A protein surface rich in arginine and lysine poses a problem of charge and geometry. Its long, positive side chains are well solvated, and a binder has to repay them for any water it displaces. The site here is such a surface, with a few hydrophobic groups among the charges, on a DUF3489 domain-containing protein from Hyphomonadaceae.

Target sequence: MTDQHTIDAPRDGTKEARLVAALTGKGQTLKHLSNLLAWQPHTVRAAMTRLRKRGYVIDRIAKTEKSAARFKLRGDKA

Starting design, a 74-residue minibinder: MNEFMRENEGKIEEALKTLDDEQQEIFLMALKSESYEVAKSVYESFVEEGASPLALSVLEDRMRYLARKYGLPQ

Predicted complex (target, then binder):
């Protein structure tokens, strides 16, 4: 089987597709993602693990004085 | 605080020092959960985030404890 070089996007209308959309842009805290998807926080983390396995690059941005840690899709500028 | 956390209190306190606020919250939730799958899921996400060996070791201990408590294969 040849190597995959593309992202394996989740099916539209799924909660994983909504998670991808929510991670686009500035990123979201785990609490916001949990509320958006109506998932437990650990379930959101598990879904991000599955997205990483599909080829997404998700950065964890450490907390600041103004914001808890956030997760976002990396805009690849290679 | 459950039996696992009381028996491992010192190691857990040291592990918490390696985690930020969000990681601490999910870490403690994993140690309170009676679900092997929840503990494993948190462990896997922490591996991906490069969490300290100490924090990973505590989660491995929790997984082992739950597997033994509930007769799971491990």
């Amino acid at each position: 089987m040849t190597d995959q070089h593309t992202i394996d996007a989740p099916r539209d209308g799924t909660k994983e597709a909504r998670l991808v959309a929510a991670l686009t842009g500035k990123g979201q805290t785990l609490k916001h993602l949990s509320n958006l998807l109506a998932w437990q926080p650990h379930t959101v983390r598990a879904a991000m693990t599955r997205l990483r396995k599909r080829g997404y690059v998700i950065d964890r941005i450490a907390k600041t004085e103004k914001s808890a840690a956030r997760f976002k899709l990396r805009g690849d500028k290679a | 605080m459950n039996e696992f956390m009381r028996e491992n209190e010192g190691k857990i306190e040291e592990a918490l020092k390696t985690l930020d606020d969000e990681q601490q919250e999910i870490f403690l939730m994993a140690l309170k959960s009676e679900s092997y799958e929840v503990a494993k899921s948190v462990y896997e996400s922490f591996v991906e985030e490069g969490a300290s060996p100490l924090a990973l070791s505590v989660l491995e201990d929790r997984m082992r404890y739950l597997a033994r408590k509930y007769g799971l294969p491990q």

The binder faces the target mainly through its second and third helices. All structures and effects on binding come from computation, and none is measured experimentally.

Trial 1 makes the edit E48D in the binder's third helix, where the glutamate rests against target T49 and R52. The predicted effect is large and positive. D48 forms a hydrogen bond to T49 and a salt bridge with R52, while still lying against the arginine. The charge is unchanged, so the gain probably comes from the shorter side chain placing its carboxylate better. E48D is carried forward in the best design so far.

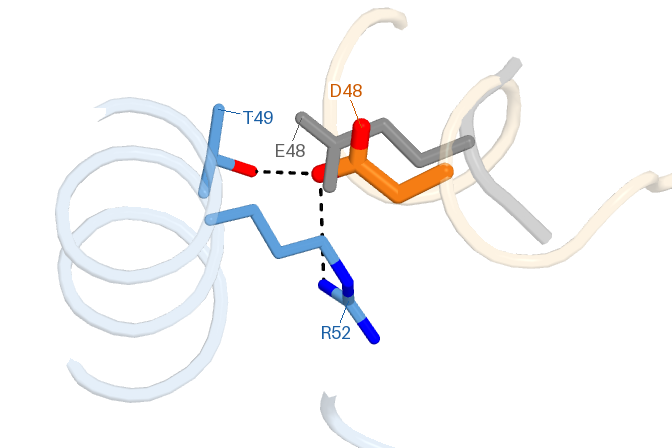
E48D beside target T49 and R52, with the old side chain in gray, the new one in orange and target residues in blue. Dashes in these pictures mark polar contacts in a single prediction; the discussion ignores those that don't recur across predictions.

Trial 2 tries D48N, replacing the aspartate that bonds with target T49 and R52. Against the best design so far, the predicted effect is strongly negative. The variant cannot be placed reliably on the target, so its contacts are unknown. Asparagine has nearly the shape of aspartate but is neutral, which suggests that this position needs charge as well as short reach.

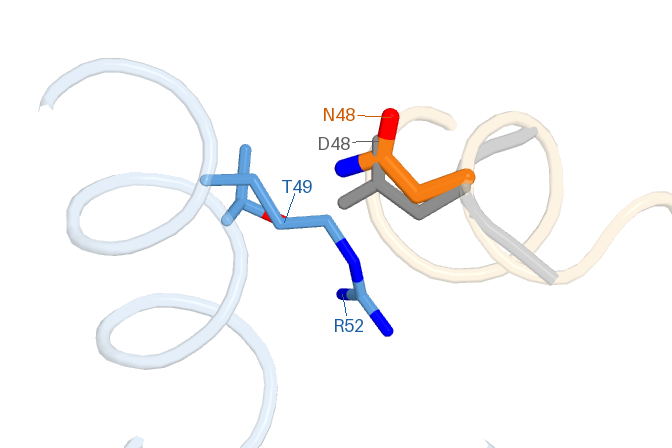
D48N laid onto the earlier design's pose, with target T49 and R52.

Trial 3 moves one residue along, to E49M. Binder E49 forms salt bridges with target R45 and R60 and lies against R60 and F71. The predicted effect is negative by a wide margin, and no dependable bound arrangement emerges. Methionine could in principle suit the aromatic ring, but it cannot balance the arginines, and that is the likely cost.

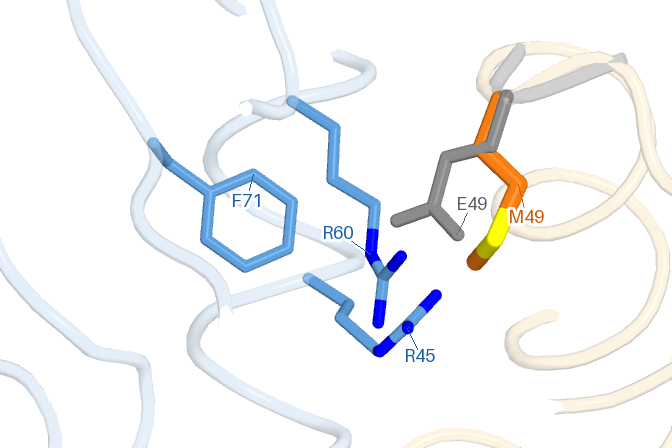
E49M overlaid on the earlier design's pose, with target R45, R60 and F71.

Trial 4 combines E22D and S41I. Binder E22, in the second helix, touches target L30 and pairs with target R45 and R60, while binder S41, in the third, only grazes target H42 and A46. Together the edits have a large negative predicted effect and leave the binding geometry uncertain. Aspartate may fall short of the arginines, or isoleucine may crowd the interface; this trial cannot separate the two.

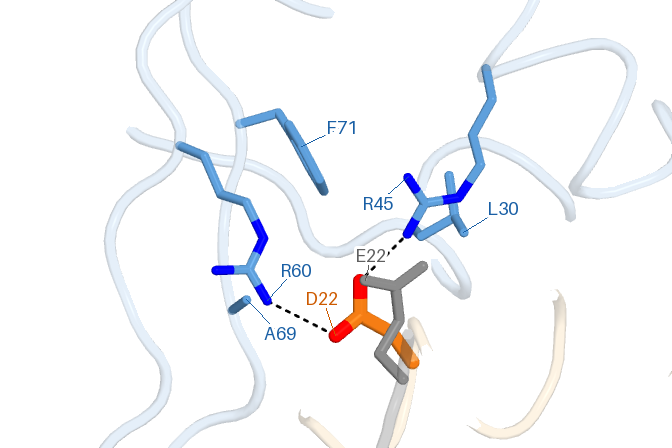
E22D with target L30, R45, R60, A69 and F71.

Trial 5 pairs Q23E with E49M. Binder Q23 leans on target R60 from the second helix, and binder E49 engages target R45, R60 and F71. The predicted effect is strongly negative, with no trustworthy placement of the binder. Adding a carboxylate near R60 does not rescue E49M, even though it restores the net charge, so the location of the charge appears to matter.

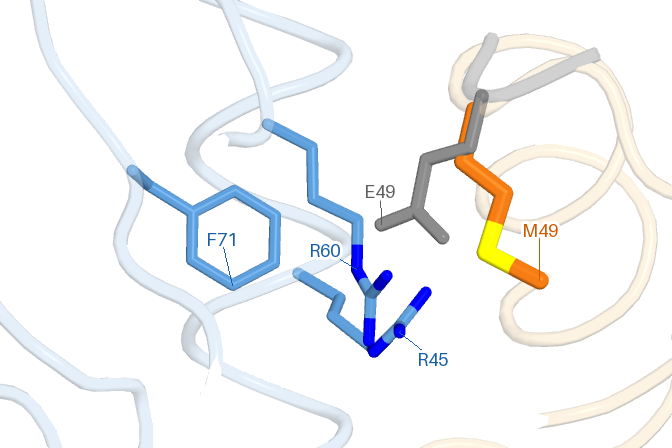
E49M set onto the earlier design's pose, near target R45, R60 and F71.

Trial 6 takes Q23E alone, changing the amide that lies against target R60 into an acid. Here too the predicted effect is large and negative, and the new contacts cannot be assigned. Binder D20, E22 and E49 already pair with R60, so another acid may repel its neighbors more than it attracts the arginine.

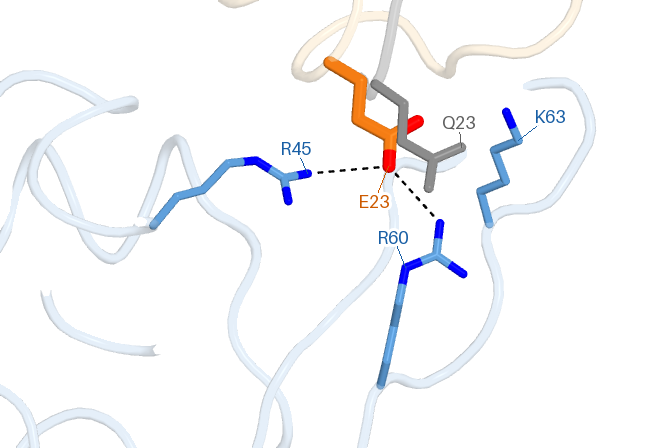
Q23E with target R45, R60 and K63.

Trial 7 makes A51V in a binder loop, where alanine has no persistent contact with the target. The predicted effect is sharply negative. Valine makes no lasting contact either, so the contacts do not explain this result.

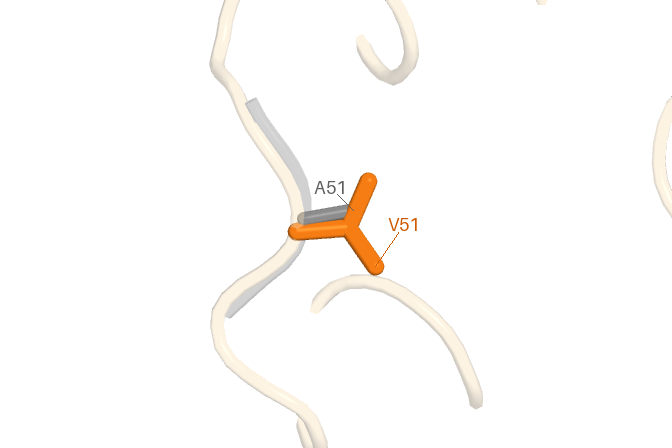
A51V, with no target residue close enough to be drawn.

Trial 8 tests S41I by itself, at the serine that brushes target H42 and A46. A large negative predicted effect follows, without a well-defined complex. A bulky, branched side chain may not fit so near the target helix. This edit could account for the loss in trial 4, which leaves the effect of E22D unresolved.

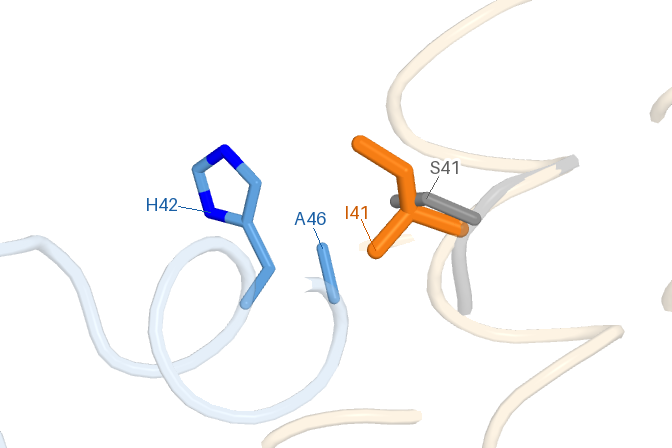
S41I beside target H42 and A46.

Trial 9 introduces S41E and E49R. The serine lightly touches target H42 and A46, and the glutamate bridges target R45 and R60 next to F71. The predicted effect is heavily negative, and the binder's position becomes uncertain. Arginine at position 49 would plausibly repel the target's arginines, though the larger, charged residue at position 41 may also contribute.

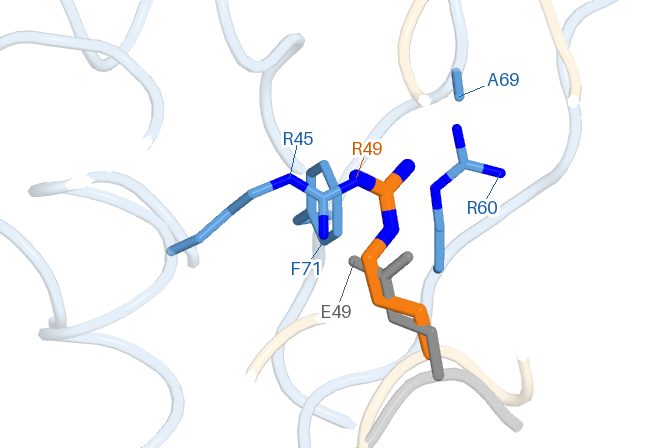
E49R laid onto the earlier design's pose, with target R45, R60, A69 and F71.

Trial 10 is F46Y, at a third-helix ring that sits against target R45. The predicted effect is negative and large. Tyrosine keeps the same contact, so the contacts offer no explanation. One possibility is that the added hydroxyl is partly buried without a hydrogen-bond partner.

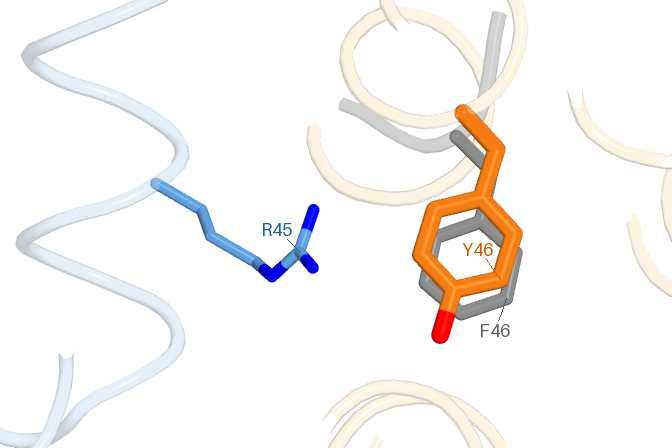
F46Y beside target R45.

Trial 11 combines I26S and A51V. Binder I26, in the second helix, nestles against target L30, P41 and R45, while binder A51 has no regular target partner. The predicted effect is strongly positive, and both edits join E48D in the best design so far. S26 trades the isoleucine's packing for a hydrogen bond to R45, and V51 still has no lasting target contact. Elsewhere, binder D48 loses its hydrogen bond to target T49 but keeps its salt bridge with target R52.

This variant differs from that of trial 7 only by I26S, so the serine is responsible for the gain when V51 is present. A small hydroxyl side chain may suit the charged end of R45 better than a hydrocarbon does. Whether V51 helps or hinders alongside S26 is unknown.

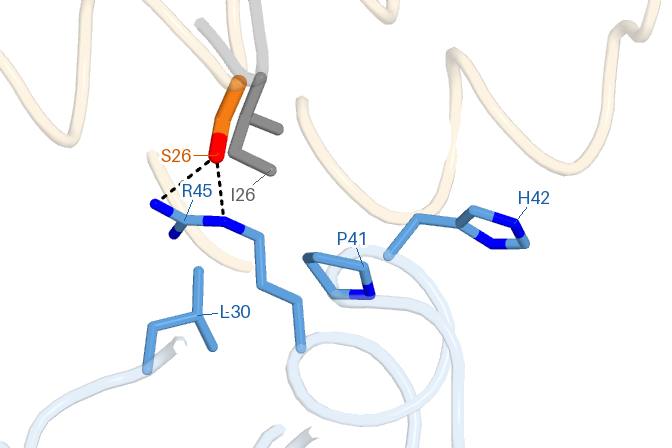
I26S with target L30, P41, H42 and R45.

Trial 12 applies F46E to this new background, replacing the ring that flanks target R45. Relative to the best design so far, the predicted effect is very negative, and no reliable complex is obtained. Glutamate might have paired with the arginine, but it gives up a broad nonpolar surface. Taken with F46Y, this suggests a position that prefers a hydrophobic ring with no polar group.

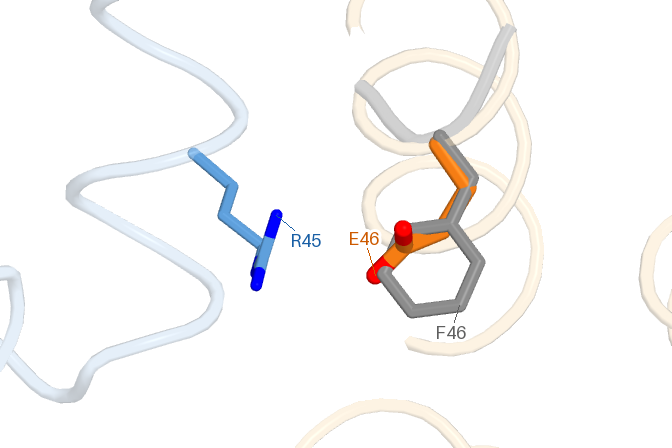
F46E overlaid on the earlier design's pose, with target R45.

Trial 13 makes E49Q, at the glutamate that meets target R45, R60 and F71. The edit has a large negative predicted effect, and the bound geometry is unresolved. Glutamine preserves length and polarity while removing the charge. As with methionine, the simplest reading is that these arginines need a carboxylate here.

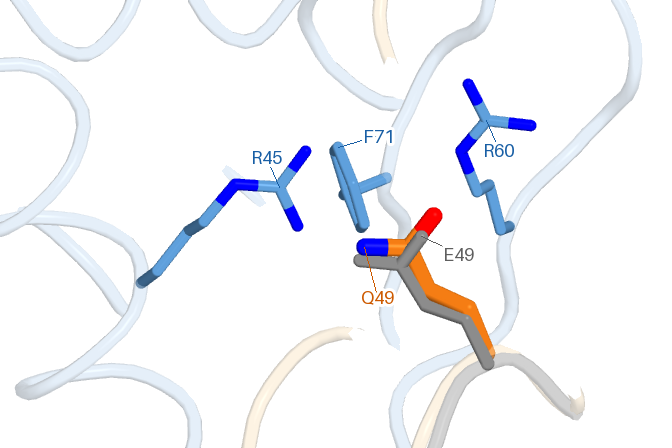
E49Q set onto the earlier design's pose, with target R45, R60 and F71.

Trial 14 brings together E22V and E49T. Both binder glutamates pair with target R45 and R60, with E22 also touching target L30 and E49 touching target F71. The predicted effect is steeply negative, and the variant has no dependable placement. Lost charge pairing is a likely cause, and both new residues are beta-branched, which helices tend to disfavor. Neither edit's share can be determined.

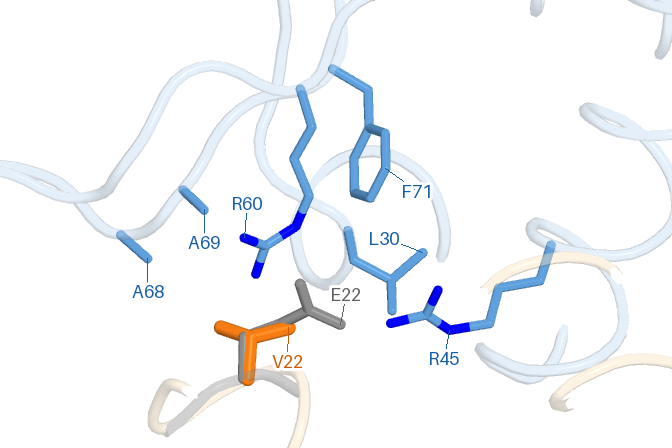
E22V laid onto the earlier design's pose, with target L30, R45, R60, A68, A69 and F71.

Trial 15 tries D20G in the loop before the binder's second helix, where aspartate forms a salt bridge with target R60. The predicted effect is strongly negative, with too uncertain a complex to read contacts from. Glycine removes the carboxylate and may also loosen the loop, and either could disturb the acidic cluster around R60.

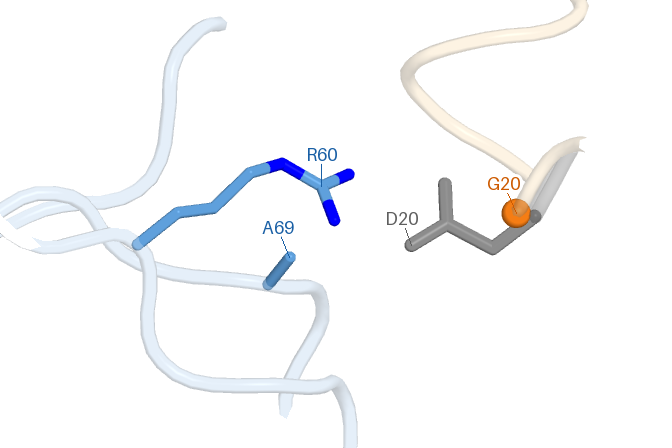
D20G overlaid on the earlier design's pose, with target R60 and A69.

Trial 16 makes S41H, at a serine that now skims target H42, R45 and A46. Its predicted effect is large and negative, and the binder cannot be positioned with confidence. Histidine and isoleucine differ in chemistry but are both much larger than serine, so limited room is a reasonable inference, consistent also with the variant containing S41E.

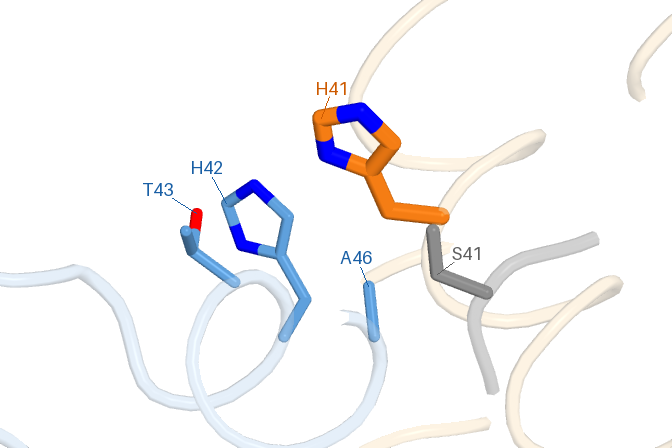
S41H with target H42, T43 and A46.

The best design overall is the one from trial 11, carrying I26S, E48D and A51V. Their combined predicted effect relative to the start is large and positive, and the interface is modelled with confidence.

Final sequence: MNEFMRENEGKIEEALKTLDDEQQESFLMALKSESYEVAKSVYESFVDEGVSPLALSVLEDRMRYLARKYGLPQ

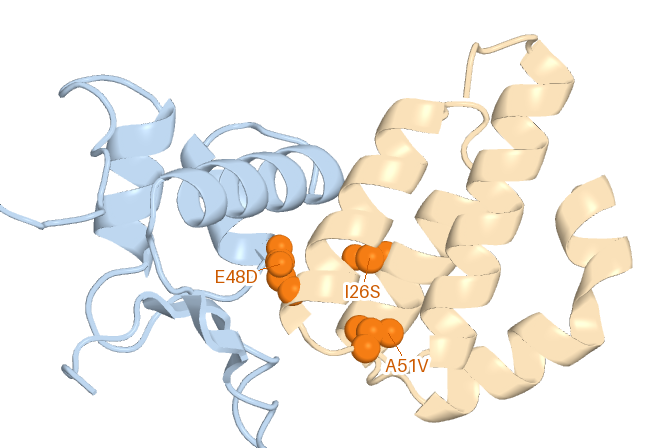
The whole final complex, with the target in pale blue, the binder in pale orange and side chains that differ from the start as orange spheres.

The predictions favor a binder that meets this target's arginines with precisely placed carboxylates. At the center, binder E22 and E49 pair with target R45 and R60, and binder D20 also pairs with R60. Single edits support keeping D20 and E49, whereas the case for E22 rests on its contacts and on combined edits. At binder position 48, aspartate is preferred to glutamate or asparagine for meeting target R52. Binder D21 pairs with target K63, and binder M29 and V38 rest against target H42, though these positions are untested.

Around those charges, the predictions favor neutral side chains on the binder: glutamine at 23 against target R60, phenylalanine at 46 against target R45, and serine at 26, tested only with V51, hydrogen bonding to that same arginine as the unedited S45 does. Binder position 41 is best left small. The changes to avoid are neutralizing the acids at 20, 48 and 49, adding bulk at 41, adding polarity at 46, introducing V51 without S26, and placing an extra acid simply because a target arginine is nearby.